User: The target is NrdI, a class Ib ribonucleotide reductase protein from Mycoplasmatota, and the binder is an 84-residue minibinder. Where do they meet?

Target: MLIVYDSLTGQTKRFASNLGFPSVHIKLYEYTHDKPILLVTRSINFGDIPQTTKTFLDQYHNLVVGVAVSGNKNWGENFGKAGEKIEALYQIPLILKFEGSGFISDRLLVKDWLIKKIGKEE

Starting binder: NPNEVDDEAPEPEAQLIRDLSDSAKLAATPLARIKAAGHATADRLRKVISFAQDTLRMAEGRDDRLSATLRDIISQLEAKLAAN

Computed backbone of the complex, before any changes:
């Protein structure tokens, strides 16, 4: 399992880095073999998918088992909407929308989801 | 992408500068480790340069020393790409 994160300011990086799996920035990701990926990405422009995330998913969506997305609750219905768009476009389960670096409860939810996902695939 | 505005919540400037400093260290990693793997090395250098350029954009106007460091890292990465 590899965590690939799309972070400009470091907030999604910190969320990804505290999940207990190896993590790498999306621009620094190197494909070597088929390894399951959790994508941790950000929202832009009130709920849109970053171009860096789209470019990655266009090539590697088949390796991505789930997505967690950061957003801003001030955007109301657009909070974390990038995650819903990713789920619809690439058929990748949206696990969680979080804000900032996420709460401890957010990270625990994602860790639990990953453990169950990995356990089912063994 | 200069037309992309992050939806992320605000955070302290000091934390942002630390994150950008960590990104600069990551961008510098290929300068010590690049081996003669021609085409694959060139593609990696292009991605790392793009990552470093994004980091520089965020550092400019915030930390002059970090910005200067990033410009030097980018210059060295570009030289390695040209020699590839």
């Amino acid at each position: 399992m590899l965590i690939v994160y799309d972070s400009l300011t470091g907030q999604t990086k910190r969320f990804a880095s505290n999940l207990g799996f190896p993590s790498v920035h999306i621009k620094l990701y190197e494909y070597t073999h088929d390894k399951p990926i959790l994508l941790v990405t950000r929202s832009i422009n009130f709920g849109d998918i970053p171009q860096t995330t789209k470019t990655f998913l266009d090539q590697y969506h088949n390796l991505v088992v789930g997505v967690a997305v950061s957003g801003n609750k001030n955007w109301g219905e657009n909070f974390g909407k990038a995650g819903e768009k990713i789920e619809a476009l690439y058929q990748i389960p949206l696990i969680l929308k979080f804000e900032g670096s996420g709460f401890i409860s957010d990270r625990l939810l994602v860790k639990d989801w990953l453990i169950k996902k990995i356990g089912k695939e063994e | 992408n200069p037309n992309e505005v992050d939806d992320e919540a605000p955070e302290p400037e000091a934390q942002l500068i630390r994150d950008l400093s960590d990104s600069a260290k990551l961008a510098a990693t290929p300068l010590a480790r690049i081996k003669a793997a021609g085409h694959a090395t060139a593609d990696r250098l292009r991605k790392v340069i793009s990552f470093a350029q994004d980091t520089l954009r965020m550092a400019e106007g915030r930390d002059d020393r970090l910005s200067a460091t990033l410009r030097d890292i980018i210059s060295q990465l570009e030289a390695k790409l040209a020699a590839n």

Model: The binder's N-terminal loop lies along target R42 to G47, near N72 and W75. Its first helix meets target T9 to R14, and its second covers L8 and H25 to E30. All structures and binding effects here are computed, not measured. Each mutant is compared with the working design, initially the starting binder, and replaces it only if predicted to be better.

User: What about L to Q at position 16 with F to L at position 51?

Model: First-helix L16 rests on target T9, and second-helix F51 on target H25, K27 and L28. The mutant is a poorer predicted binder, with no reliable pose. Either mutation may cost nonpolar packing.

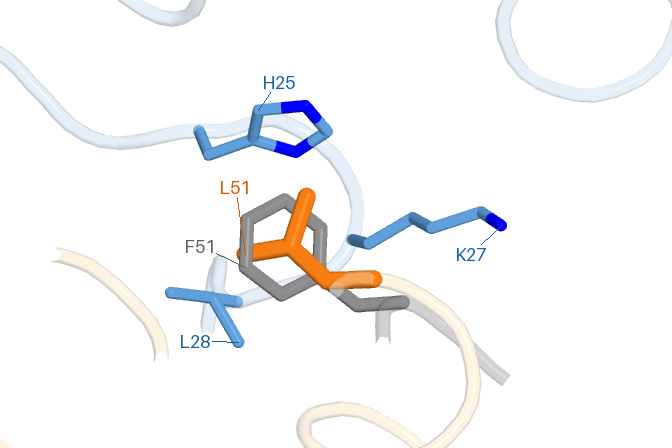
F to L at position 51 beside target H25, K27 and L28, with the old side chain gray, the new orange and target residues blue. Only one of the repeated predictions is pictured each time, with dashes for its possible hydrogen bonds; only those that persist from model to model count as bonds in the text.

User: And R to K at position 44?

Model: R44, in the second helix, forms a salt bridge with target E30. Predicted binding is about unchanged. Lysine still touches E30 without the bridge, while the binder's loop gains hydrogen bonds to target N72, so the bridge seems dispensable. R44 stays.

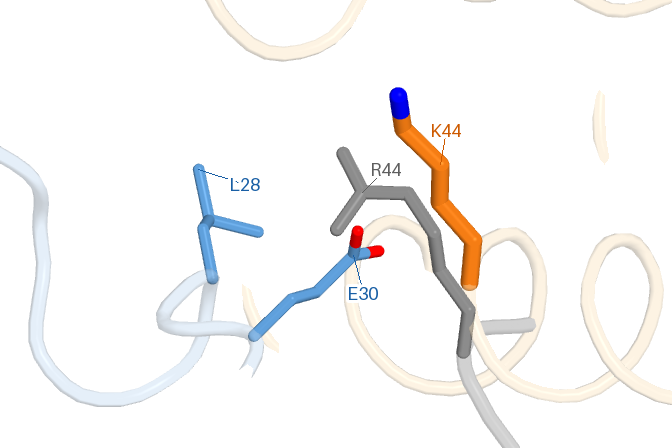
R to K at position 44, near target L28 and E30.

User: How about D to T at position 7 with L to F at position 26?

Model: Loop residue D7 nestles among target S43, I44, F46 and W75, hydrogen-bonding to W75 and the backbone of N45 to G47. First-helix L26 grazes target Y5 and L28. The calculation strongly disfavors the pair and cannot place it reliably. Threonine may be unable to replace the carboxylate's bonds, though phenylalanine's bulk could also matter.

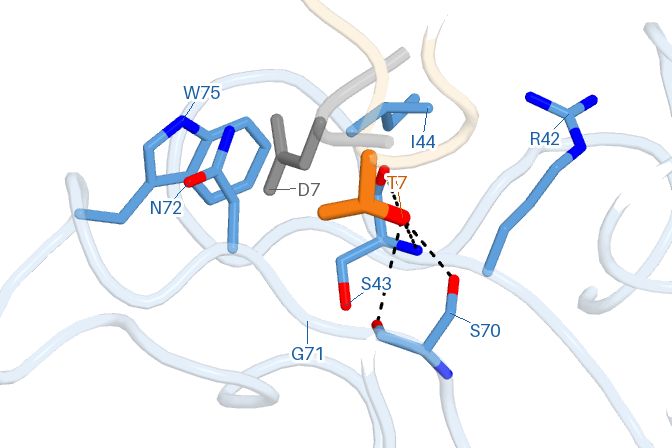
D to T at position 7, among target S43, I44, N72 and W75.

User: What does L to G at position 16 do?

Model: It removes the side chain lying against target T9, and is predicted to impair binding severely. No dependable pose emerges. Lost packing and glycine's tendency to loosen helices are both plausible causes.

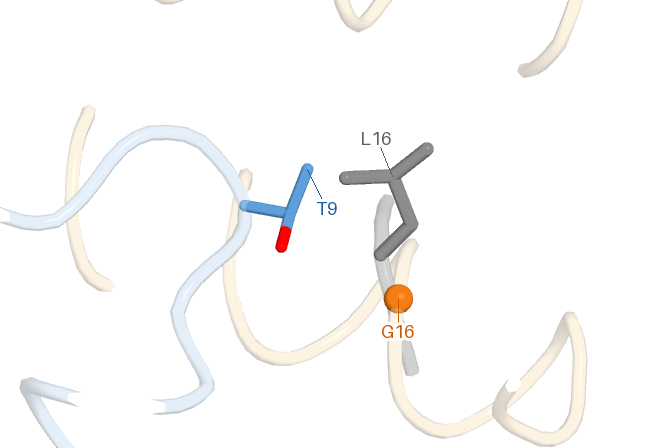
L to G at position 16, beside target T9.

User: And E to D at position 11 with L to H at position 26?

Model: Loop residue E11 touches target Q11 and pairs with R14, while L26 skims target Y5 and L28. This is a much poorer predicted binder, of uncertain placement. Aspartate's shorter reach or histidine's polarity could be responsible.

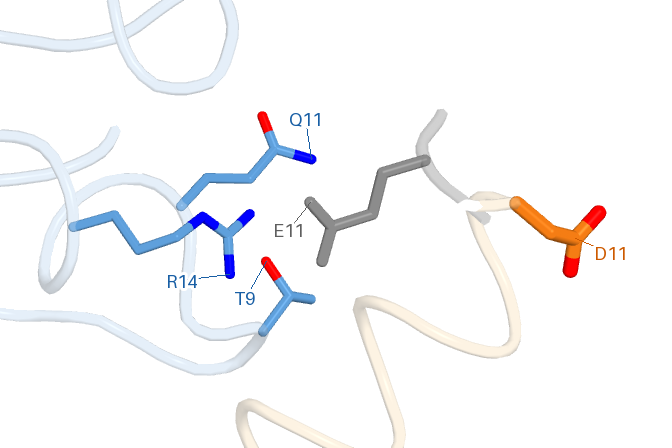
E to D at position 11, overlaid on the working design's pose near target T9, Q11 and R14.

User: What about N to H at position 3?

Model: N3, in the loop, only brushes target N45. The calculation has no real preference. Histidine's contact is equally marginal, which probably explains why, and N3 is retained.

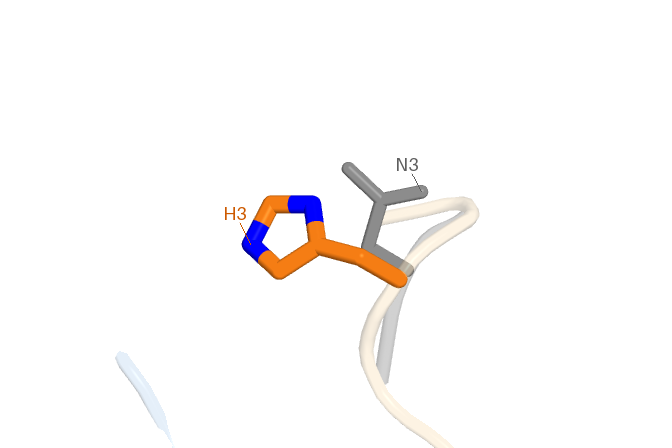
N to H at position 3, with no target residue close enough to draw.

User: How does D to A at position 7 fare with L to K at position 20?

Model: D7 bonds to the target's N45 to G47 backbone, and first-helix L20 lightly touches target L8. Predicted binding is far poorer, with no trustworthy pose. Alanine cannot make side-chain hydrogen bonds, a likely cost, but the lysine may contribute.

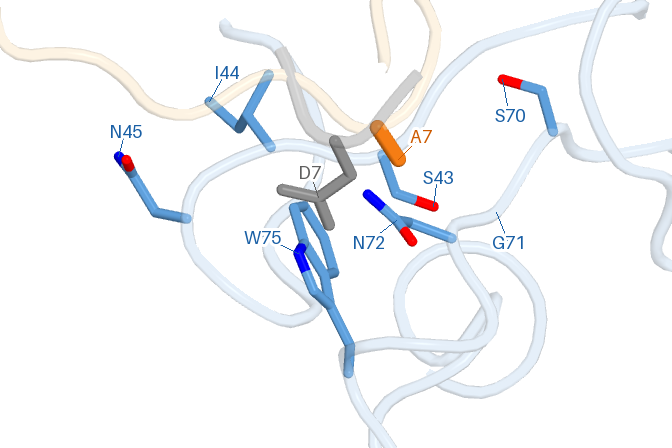
D to A at position 7, among target S43, I44, N45 and W75.

User: And R to K at position 57?

Model: Second-helix R57 scarcely reaches target L8. Predicted binding stays about level. Lysine makes no persistent contact, suggesting a peripheral position, and is not adopted.

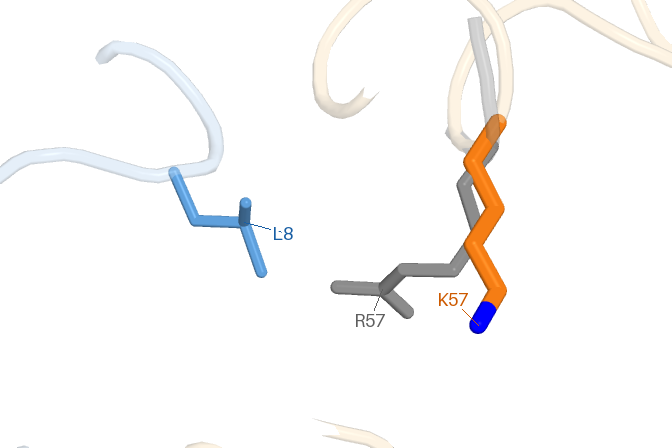
R to K at position 57, near target L8.

User: What about V to A at position 5 with D to P at position 7?

Model: The backbone of V5 hydrogen-bonds to target N45, next to D7's network. The mutant is disfavored by the calculation. A5 has no lasting contact, and P7 touches target S43, G71 and W75 without hydrogen bonds. Binder E8 gains bonds to target S7, L8 and T9, apparently too little compensation.

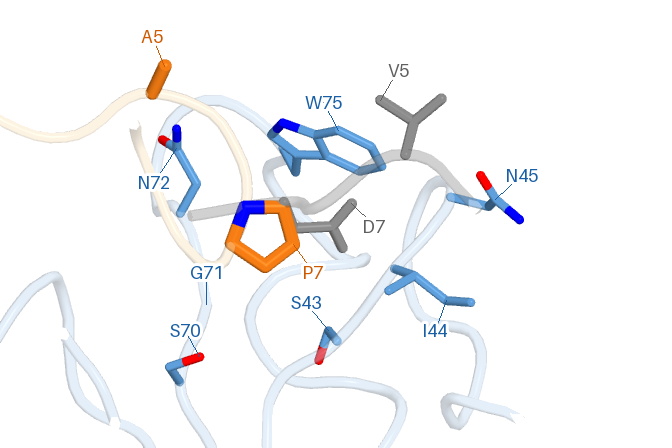
D to P at position 7 and V to A at position 5, near target S43, N45, G71 and W75.

User: And D to N at position 19?

Model: First-helix D19 sits against target G10 and forms a salt bridge with R14. The mutation is predicted to improve binding and enters the working design. N19 keeps the G10 contact and hydrogen-bonds to target R14 and the T9 backbone, although binder D22 loses its bridge to target K13. An amide can donate hydrogen bonds as well as accept them, which may suit this target loop.

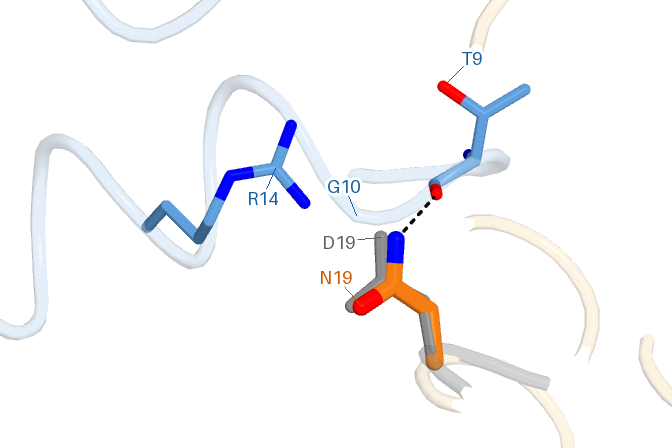
D to N at position 19, beside target T9, G10 and R14.

User: How about V to E at position 5 with D to E at position 7?

Model: Both original residues grip the target loop around N45. The result is a poorer predicted binder. The pose shifts, E5 only grazes target N45 and W75, and E7 touches target S43 and W75 but hydrogen-bonds only to G47. Glutamate may be too long for this niche, though its effect is not isolated.

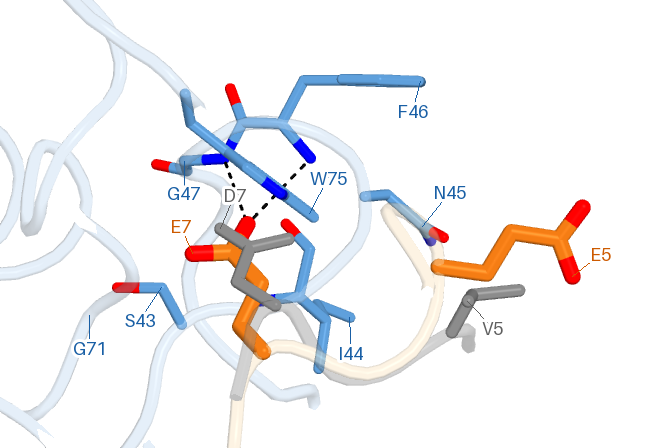
D to E at position 7 and V to E at position 5, near target S43 to G47 and W75.

User: And V to I at position 5 with S to L at position 50?

Model: V5 bonds to target N45, and second-helix S50 to target K27. The calculation heavily disfavors this mutant, leaving its pose unresolved. Leucine lacks serine's hydroxyl, and either larger side chain might crowd the interface.

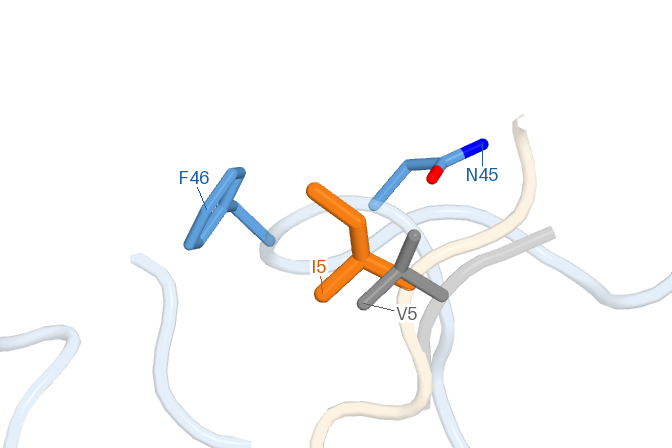
V to I at position 5, beside target N45 and F46.

User: What about E to W at position 4 with E to N at position 8?

Model: In the loop, E4 pairs with target R42 and contacts I44 and Q51, while E8 hydrogen-bonds to target Q11 and S70. The mutations are predicted to impair binding greatly, and no pose is convincing. Losing the salt bridge or shortening residue 8 could explain it.

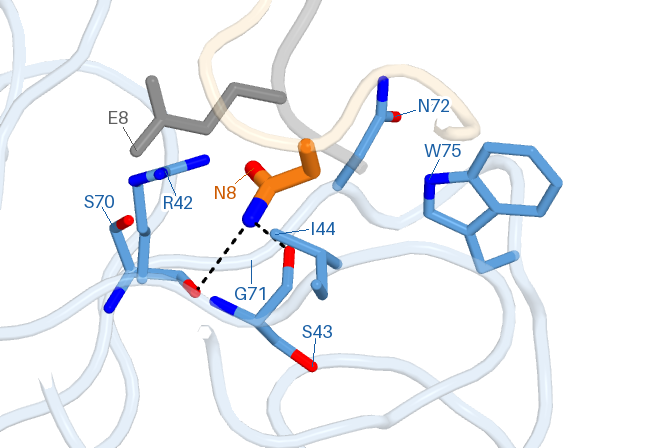
E to N at position 8, near target R42, S70 and N72.

User: And E to L at position 11 with K to R at position 47?

Model: E11 pairs with target R14, and second-helix K47 hardly meets target K27 and Y29. This better predicted binder becomes the working design. L11 lies against target T9 and Q11, and R47 hydrogen-bonds to the backbone of target K27 and Y29, while binder Q15 leaves target R14. The new packing, arginine's extra hydrogen-bond donors, or both may help.

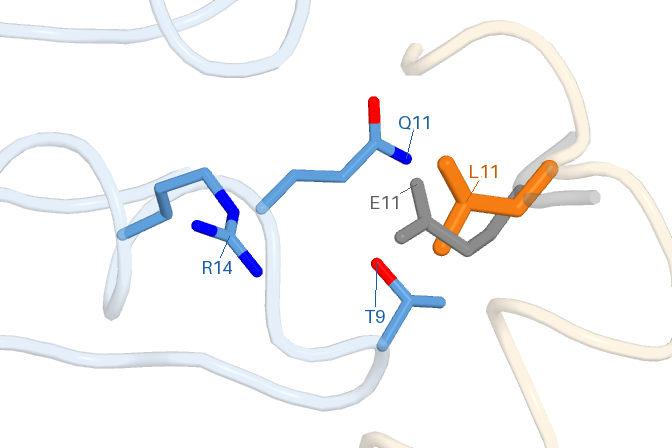
E to L at position 11, beside target T9, Q11 and R14.

User: How does V to L at position 5 fare with F to Q at position 51?

Model: V5 bonds to target N45, and F51 covers target H25, K27 and L28. Predicted binding falls sharply, with no credible pose. Glutamine is probably a poor substitute for the ring's broad nonpolar face, but position 5 may share the blame.

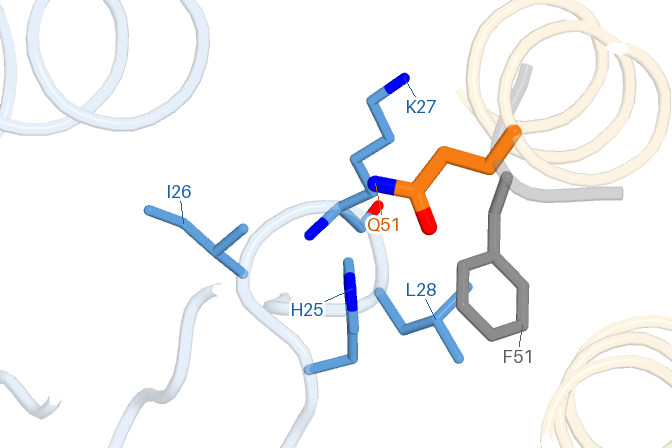
F to Q at position 51, overlaid on the working design's pose near target H25 to L28.

User: And E to Q at position 8 with M to L at position 58?

Model: E8 now hydrogen-bonds to target T9 and Q11, and second-helix M58 rests on target L8. The calculation strongly favors the pair, and both are carried forward. Q8 bonds to target S70 and the G100 backbone, and L58 keeps the L8 contact. Binder D7, L26 and D54 add contacts with target S43, K13 and L8, respectively. The amide's bonding or leucine's less flexible shape may seat the binder better.

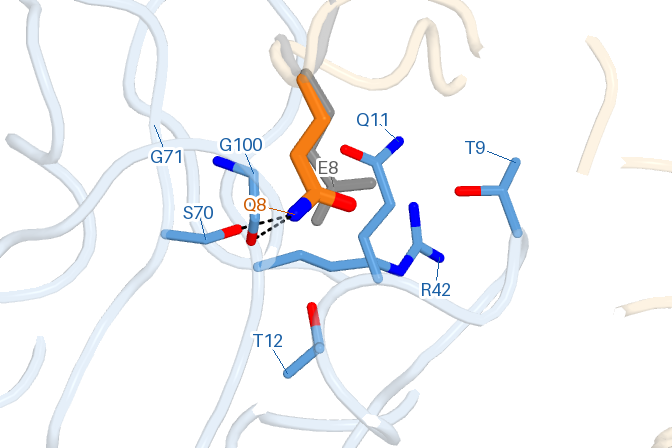
E to Q at position 8, among target Q11, S70 and G100.

User: What about Q to E at position 8 with A to P at position 9?

Model: Q8 bonds to target S70 and G100, and the backbone of A9 to target Q11. Predicted binding is much the same, so neither mutation is kept. E8 bonds to target T9, Q11 and S70, while P9 preserves the backbone bond and touches target E99. Position 8 may accept either residue, unless proline offsets a loss.

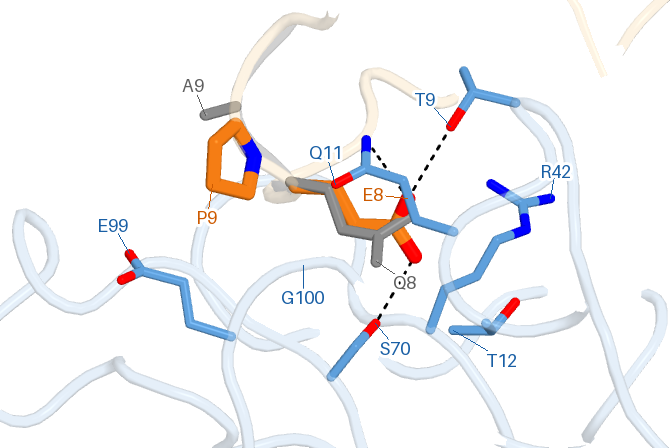
Q to E at position 8 and A to P at position 9, near target Q11, S70, E99 and G100.

User: Which design ranks highest overall?

Model: The working design carrying Q8, L11, N19, R47 and L58, a far better predicted binder than the start.

Its sequence: NPNEVDDQAPLPEAQLIRNLSDSAKLAATPLARIKAAGHATADRLRRVISFAQDTLRLAEGRDDRLSATLRDIISQLEAKLAAN

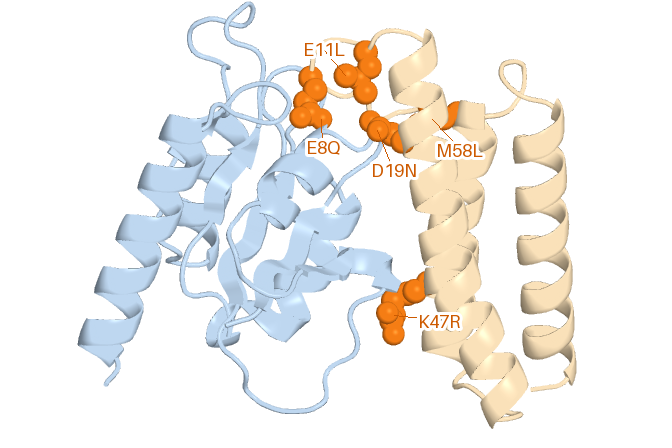
The final complex, with the target pale blue, the binder pale orange and side chains that differ from the start as orange spheres.

User: What does this target want from a binder?

Model: In the binder's loop, the predictions favor aspartate at position 7, a short hydrogen-bond acceptor facing target W75 and the N45 to G47 backbone. Around it they favor E4, V5, glutamine or glutamate at 8, and leucine at 11. On the first helix, they favor leucine at 16 against target T9 and a neutral amide at 19 for the T9 backbone.

On the second helix, the preferred design has aromatic F51 over target H25, K27 and L28, polar S50 and acidic D54 at target K27, R47 reaching the target backbone, and nonpolar L58 on target L8. The substitutions at binder positions 3, 44 and 57 make little difference.

The predictions argue against glycine at 16. Less certainly, because those mutations come in pairs, they also argue against replacing D7, removing the F51 ring, or putting bulky nonpolar residues at 4 and 50.